The binder covers a patch of helix, strand and loop on a ferrous iron transporter FeoA-like domain-containing protein from Aureispira. The patch mixes hydrophobic side chains with charged ones.

Target sequence: MVLTDLNVGEKAIIENFNNPQVELVMTDMGCPLGTTIELYHKTLSNGPISIKTASGNLLAIRSNEAKNLTIRKQ

Starting nanobody: QVQLQESGGGLVQAGGSLRLSCAASGSTFSIYVMGWYRQAPGKEREFVAGILGRRRTYYADSVKGRFTISRDNAKNTVYLQMNSLKPEDTAVYYCAVETSLGVSSGSFSEEAMDYWGQGTQVTVSS

This is the structural model for those sequences.
Amino acid sequence: MVLTDLNVGEKAIIENFNNPQVELVMTDMGCPLGTTIELYHKTLSNGPISIKTASGNLLAIRSNEAKNLTIRKQ
Amino acid sequence: QVQLQESGGGLVQAGGSLRLSCAASGSTFSIYVMGWYRQAPGKEREFVAGILGRRRTYYADSVKGRFTISRDNAKNTVYLQMNSLKPEDTAVYYCAVETSLGVSSGSFSEEAMDYWGQGTQVTVSS
């Protein structure tokens, strides 16, 4: 499944970024492959999706990238 | 609302140094892409330096070896140390940030930047 399939409050494990530049930034911020994230906020349209990291940081990801971010729901 | 405030500009003689600061306030999200741009009178705004994530830095060829970008991760503040200044460095310097990751993140294109500062004047006299 992809990040856009996740509902607010649900947790998932990152399986693939499908974009090397997003992977670089997310890894630098403590979210490499295999880490758990929580969906924090999701708009009704194609607006950005927010996730919460294990460290408690909030990250915003554009919808077009979130559709390519592969996850496994926990 | 993210607000950006540049500081540290001024008048300096050629060969001198200045340190610019840009403080970001009002963001609930981590800021990953921060950059400096400049616009000289009668010219288009151009990229100067950028930082991606906590430590990946990028520079325009015209400033490599003379300018250093850095950030304070705890304060959402970015700095530009400008050494060996030349008259052609005279411009208004703007900071800009991107708050949402996407396919063009880290390109430092002006279209990718979500918020801009008001600018600070740097004048290098010969």

Structures and outcomes here are all computed, not measured. Numbering runs sequentially along each chain, not by an antibody scheme. Substitutions are always in the nanobody, and each mutant is made from and compared with the template, the best design so far.

## Positions 54, 101 and 105

Problem: What follows from R to N at position 54, L to Q at 101 and S to T at 105? R54 hydrogen-bonds to target D28, and S105 grazes target Q21. L101 rests on target V25 and M26 and pairs backbones with target A60 and R62.

Solution: Predicted affinity falls, and no reliable pose emerges. Polar glutamine may suit the hydrophobic site poorly, though no substitution is isolated.

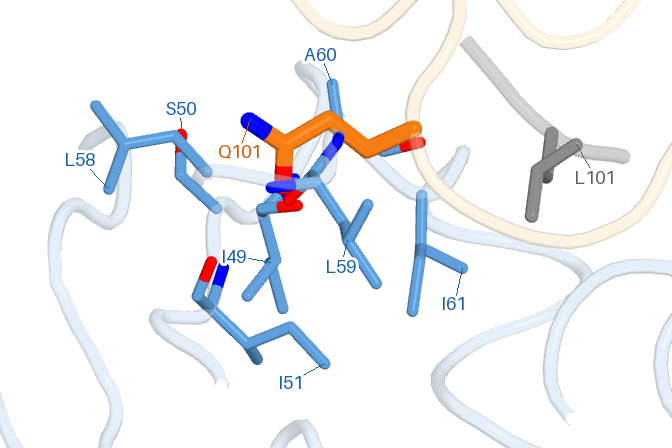
L to Q at 101, overlaid on the template's pose near target L59, A60 and I61, with the old side chain gray, the new one orange and the target blue. The close-ups each come from a single predicted structure, whose polar contacts are dashed; the discussion ignores those that don't recur across predictions.

## Positions 32 and 100

Problem: What about Y to R at position 32 and S to D at 100? Y32 touches target V25, M29 and L59, while S100 meets target P48, A60 and R62.

Solution: The mutant underperforms in silico and cannot be placed with confidence. Charges on these largely nonpolar surfaces probably lose hydration without enough compensation.

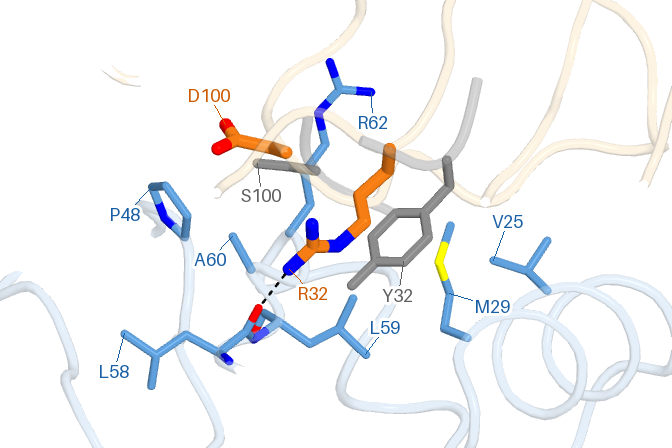
Y to R at 32 and S to D at 100, with target V25, M29, P48 and R62.

## Positions 100 and 114

Problem: How do S to Q at position 100 and D to Y at 114 fare? Both old residues engage target R62, S100 through a backbone hydrogen bond and D114 through a salt bridge.

Solution: Predicted affinity holds about steady. Q100 lies against target P48 and R62 without the hydrogen bond, and Y114 makes no lasting contact. The salt bridge seems dispensable here.

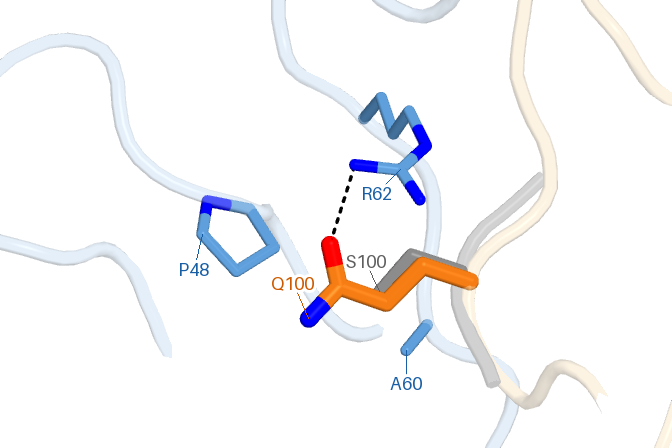
S to Q at 100, beside target P48, A60 and R62.

## Positions 32 and 56

Problem: What comes of Y to I at position 32 and R to Y at 56? Y32 covers target V25, M29 and L59, and R56 leans on target L24.

Solution: The pair is expected to enhance affinity and enters the template. I32 only brushes the target, but Y56 spans target L24 and D28. Nanobody L101 reaches target I61, and nanobody S30 adds a hydrogen bond to target L58. The smaller residue at 32 may let the loops settle closer.

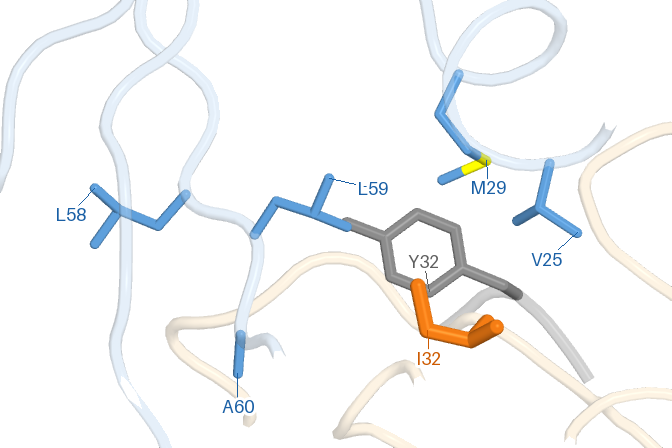
Y to I at 32, near target V25, M29 and L59.

## Positions 30 and 102

Problem: What happens with S to T at position 30 and G to L at 102? S30 hydrogen-bonds to target L58's backbone through both backbone and side chain. G102 skims target V22, R62 and E65.

Solution: This mutant scores below the template. T30 trades the side-chain bond for contact with target M29 and L59, and L102 meets target R62. Nanobody S100 loses its bond to that arginine, suggesting that leucine disturbs CDR3, the third binding loop.

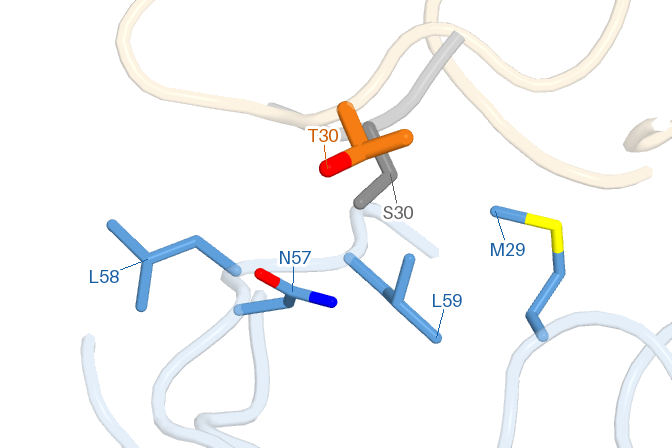
S to T at 30, with target M29, L58 and L59.

## Positions 30, 100 and 106

Problem: Suppose S to T at position 30 accompanies S to F at 100 and G to P at 106? S30 bonds to target L58, S100 bonds to target R62, and G106 grazes target Q21.

Solution: Predicted affinity falls sharply. T30 behaves as before, F100 covers target P48, A60 and R62, and P106 meets target Q21. However, nanobody L101 leaves target V25. A bulky ring or rigid proline may distort the loop.

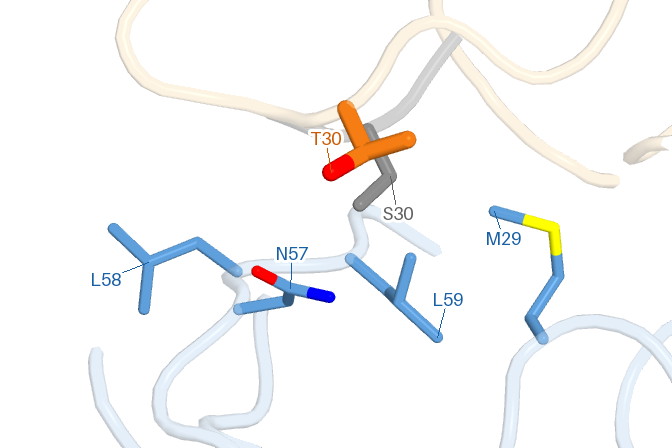
S to T at 30, beside target M29, N57, L58 and L59.

## Positions 98 and 102

Problem: What do E to Y at position 98 and G to W at 102 bring? E98 forms a salt bridge with target R62, which G102 only brushes.

Solution: The pair is expected to reduce affinity greatly, and no trustworthy pose results. Tryptophan may not fit where glycine sat, and the lost charge could contribute.

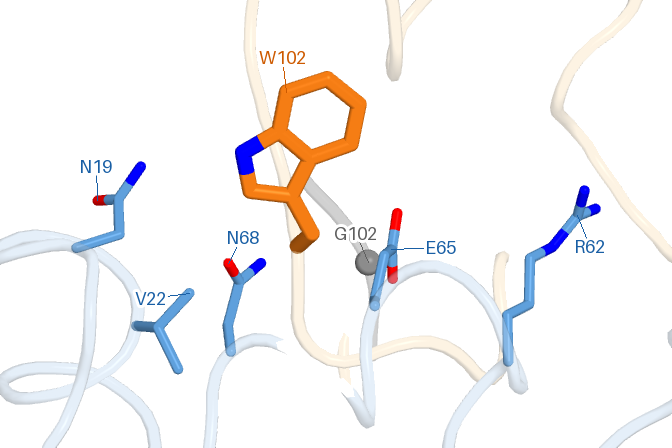
G to W at 102, among target V22, R62 and E65.

## Positions 53, 54 and 100

Problem: How about G to A at position 53, R to Y at 54 and S to I at 100? G53 skims target D28 and M29, R54 touches both and bonds to D28, and S100 bonds to target R62.

Solution: The mutant outperforms in silico and becomes the template. The backbones of nanobody A53, Y54 and R55 all bond to target D28, while I100 nestles against target P48, A60, I61 and R62. Either site could explain the gain, which comes despite nanobody E98 losing its salt bridge.

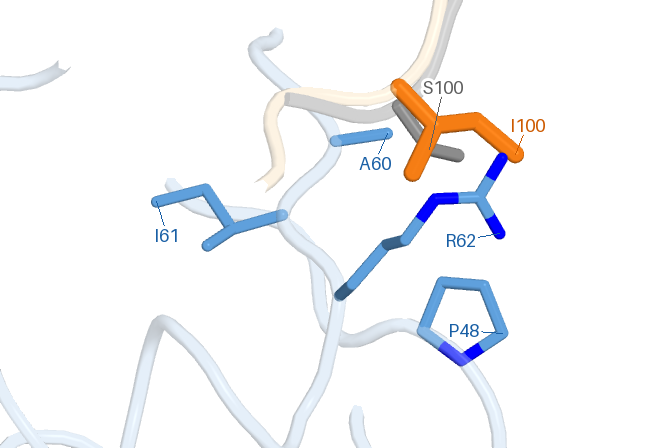
S to I at 100, with target P48, A60, I61 and R62.

## Position 30

Problem: What does S to I at position 30 do alone? S30's hydroxyl and backbone both bond to target L58.

Solution: The mutant scores about level with the template. I30 keeps the backbone pairing and touches target M29 and L59, perhaps offsetting the lost hydroxyl.

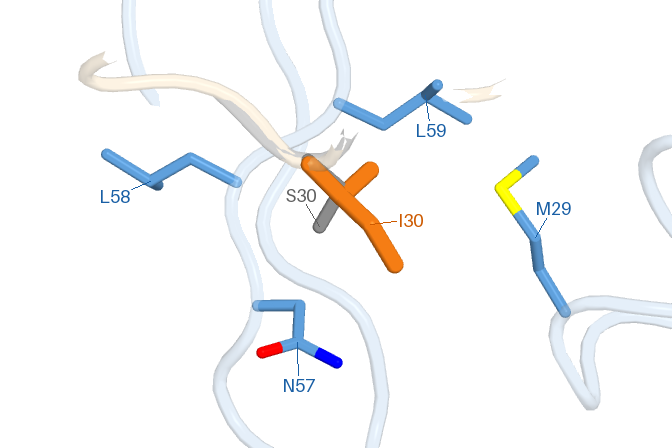
S to I at 30, near target M29, L58 and L59.

## Position 102

Problem: What is the effect of G to D at position 102? G102 lies at the fringe of target V22, R62 and E65.

Solution: Predicted affinity rises, and D102 joins the template. Its salt bridge with target R62 apparently outweighs repulsion from nearby target E65. The loop's contacts also shift, with nanobody V103 bonding to target E65 instead of N19.

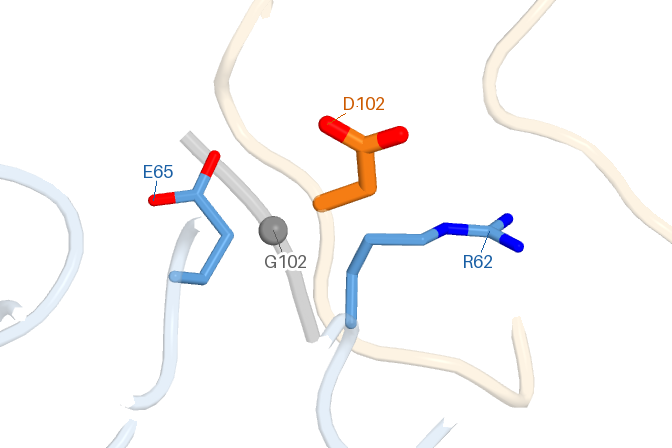
G to D at 102, with target R62 and E65.

## Positions 29 and 102

Problem: Where do F to S at position 29 and D to T at 102 lead? F29 lies across target S50, L58 and A60, and D102 pairs with target R62.

Solution: The mutant scores far below the template, with no dependable pose. Losing both an aromatic contact and a salt bridge is the likely cause.

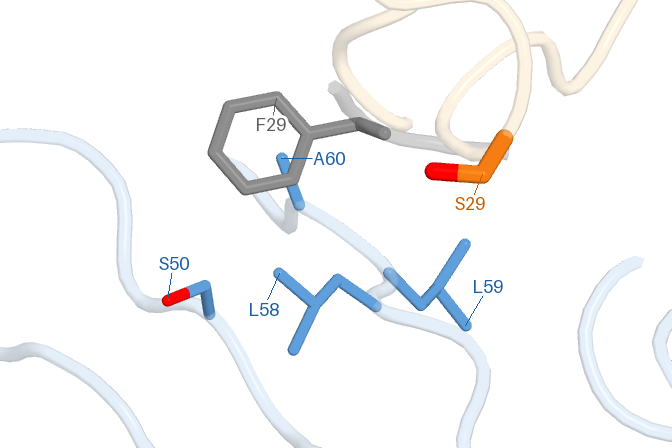
F to S at 29, overlaid on the template's pose near target S50, L58 and A60.

## Positions 100 and 102

Problem: What if I to V at position 100 accompanies D to T at 102? I100 touches target P48, A60, I61 and R62, and D102 pairs with that arginine.

Solution: These substitutions are expected to reduce affinity. V100 keeps the same partners, while T102 touches target R62 without a salt bridge. The missing charge is the likelier explanation.

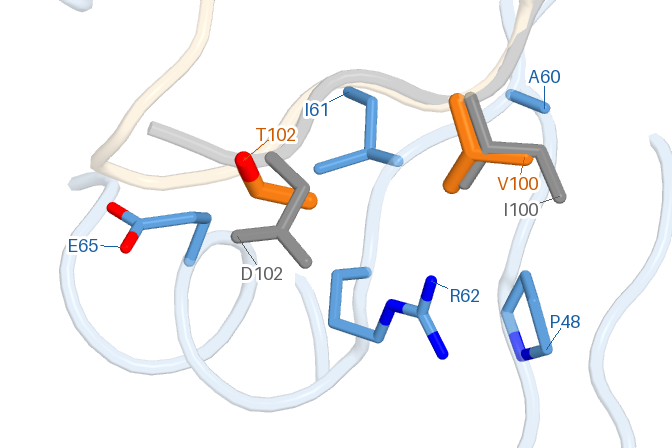
I to V at 100 and D to T at 102, with target P48, A60, I61 and R62.

## Position 29

Problem: How does F to Y at position 29 compare? F29 rests on target S50, L58 and A60.

Solution: Predicted affinity is essentially unchanged. Y29 keeps those contacts, so the ring probably matters and the hydroxyl adds little.

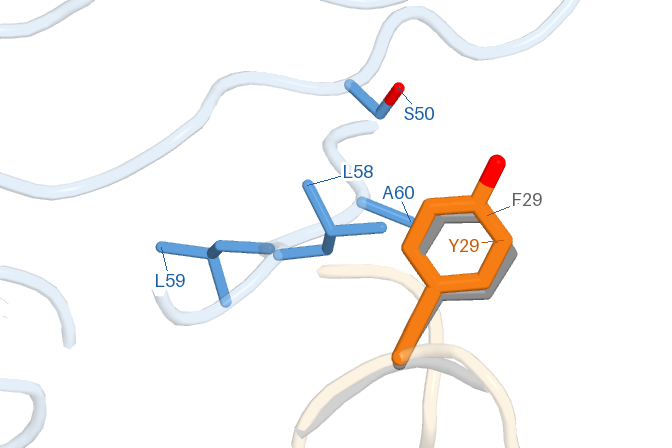
F to Y at 29, against target S50, L58 and A60.

## Positions 54 and 56

Problem: What results from Y to N at position 54 and Y to H at 56? Both tyrosines touch target D28, and Y56 also meets target L24.

Solution: The mutant roughly ties in silico. N54 keeps the backbone bond to target D28, although nanobody R55 loses its own and H56 makes only glancing contact. Neither tyrosine appears essential.

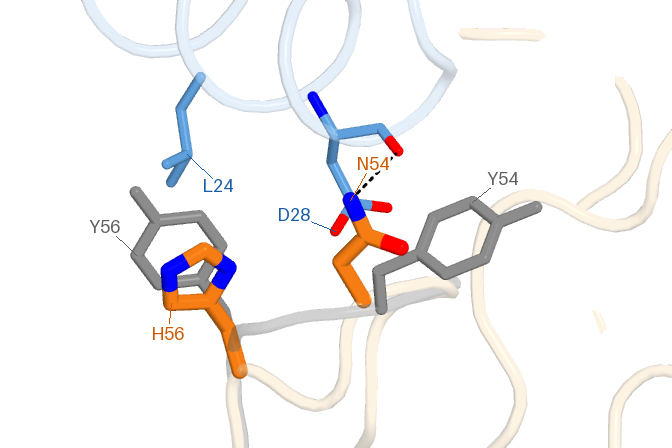
Y to N at 54 and Y to H at 56, beside target L24 and D28.

## Positions 33 and 107

Problem: What about V to A at position 33 and S to P at 107? V33 has no stable target contact, and S107 hydrogen-bonds to target Q21.

Solution: The mutant scores above the template and replaces it. A33 stays clear of the target, and P107 merely grazes target Q21. Contacts do not explain the gain, though proline might steady the loop.

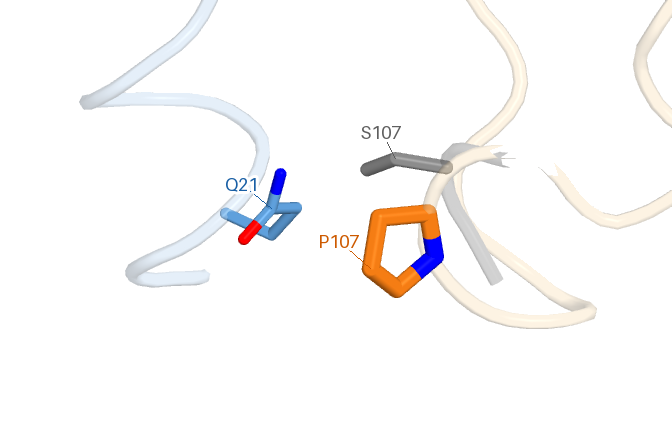
S to P at 107, near target Q21.

## Positions 54, 56 and 103

Problem: How do Y to N at position 54, Y to R at 56 and V to L at 103 combine? Y54 bonds to target D28, Y56 touches target L24, and V103 meets target Q21, V22 and E65.

Solution: The combination underperforms in silico. R56 and L103 retain their partners, but nanobody N54 and R55 lack backbone bonds to target D28, which may account for the drop.

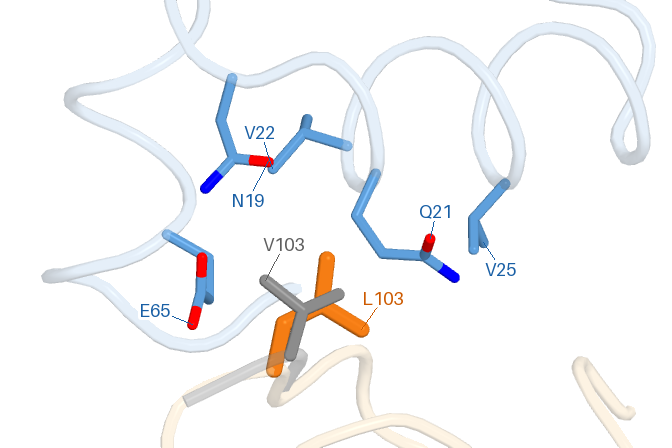
V to L at 103, among target Q21, V22 and E65.

## Positions 100 and 103

Problem: What follows from I to R at position 100 and V to I at 103? I100 touches target P48, A60, I61 and R62, while V103 meets target Q21, V22 and E65.

Solution: Predicted affinity falls steeply. I103 keeps its contacts and adds target N19. R100 leaves target P48 and I61 and puts positive charge beside target R62, the more plausible cause.

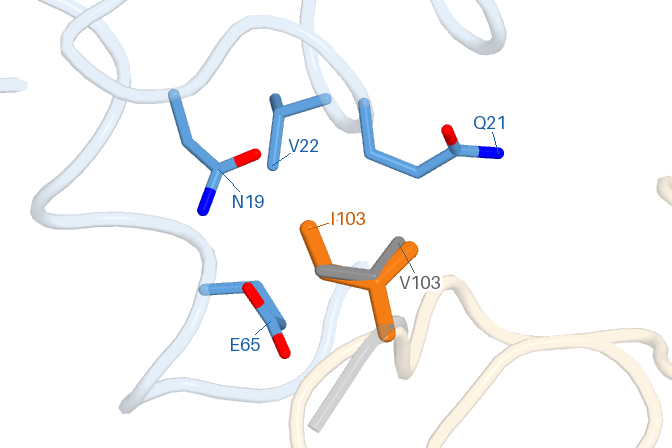
V to I at 103, with target N19, Q21, V22 and E65.

## What the target favors

The best design is the mutant that adds A33 and P107, also carrying I32, A53, Y54, Y56, I100 and D102. It scores far above the start, with a confidently modelled interface.

Final sequence: QVQLQESGGGLVQAGGSLRLSCAASGSTFSIIAMGWYRQAPGKEREFVAGILAYRYTYYADSVKGRFTISRDNAKNTVYLQMNSLKPEDTAVYYCAVETILDVSSGPFSEEAMDYWGQGTQVTVSS

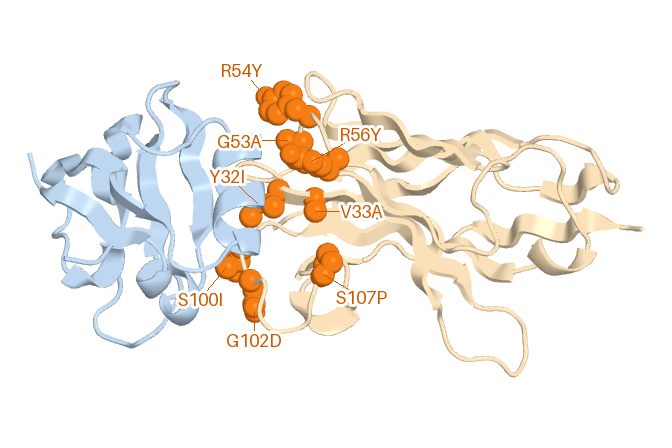
The final complex, with the target pale blue, the nanobody pale orange and substituted side chains as orange spheres.

The predictions favor a nanobody that pairs backbones with the target's L58–R62 stretch through positions 30 and 101, and surrounds target D28 with backbone hydrogen bonds from positions 53 to 55. Preferred side chains are an aromatic ring at 29, isoleucine at 100, leucine at 101 and aspartate at 102, facing target R62. Of the retained substitutions, only that aspartate shows its benefit alone. Positions 30, 54 and 56 allow some variety.

Though these substitutions come only in combinations, the predictions argue against charge at 32 or 100, bulk at 102, and polar replacements for F29 or L101.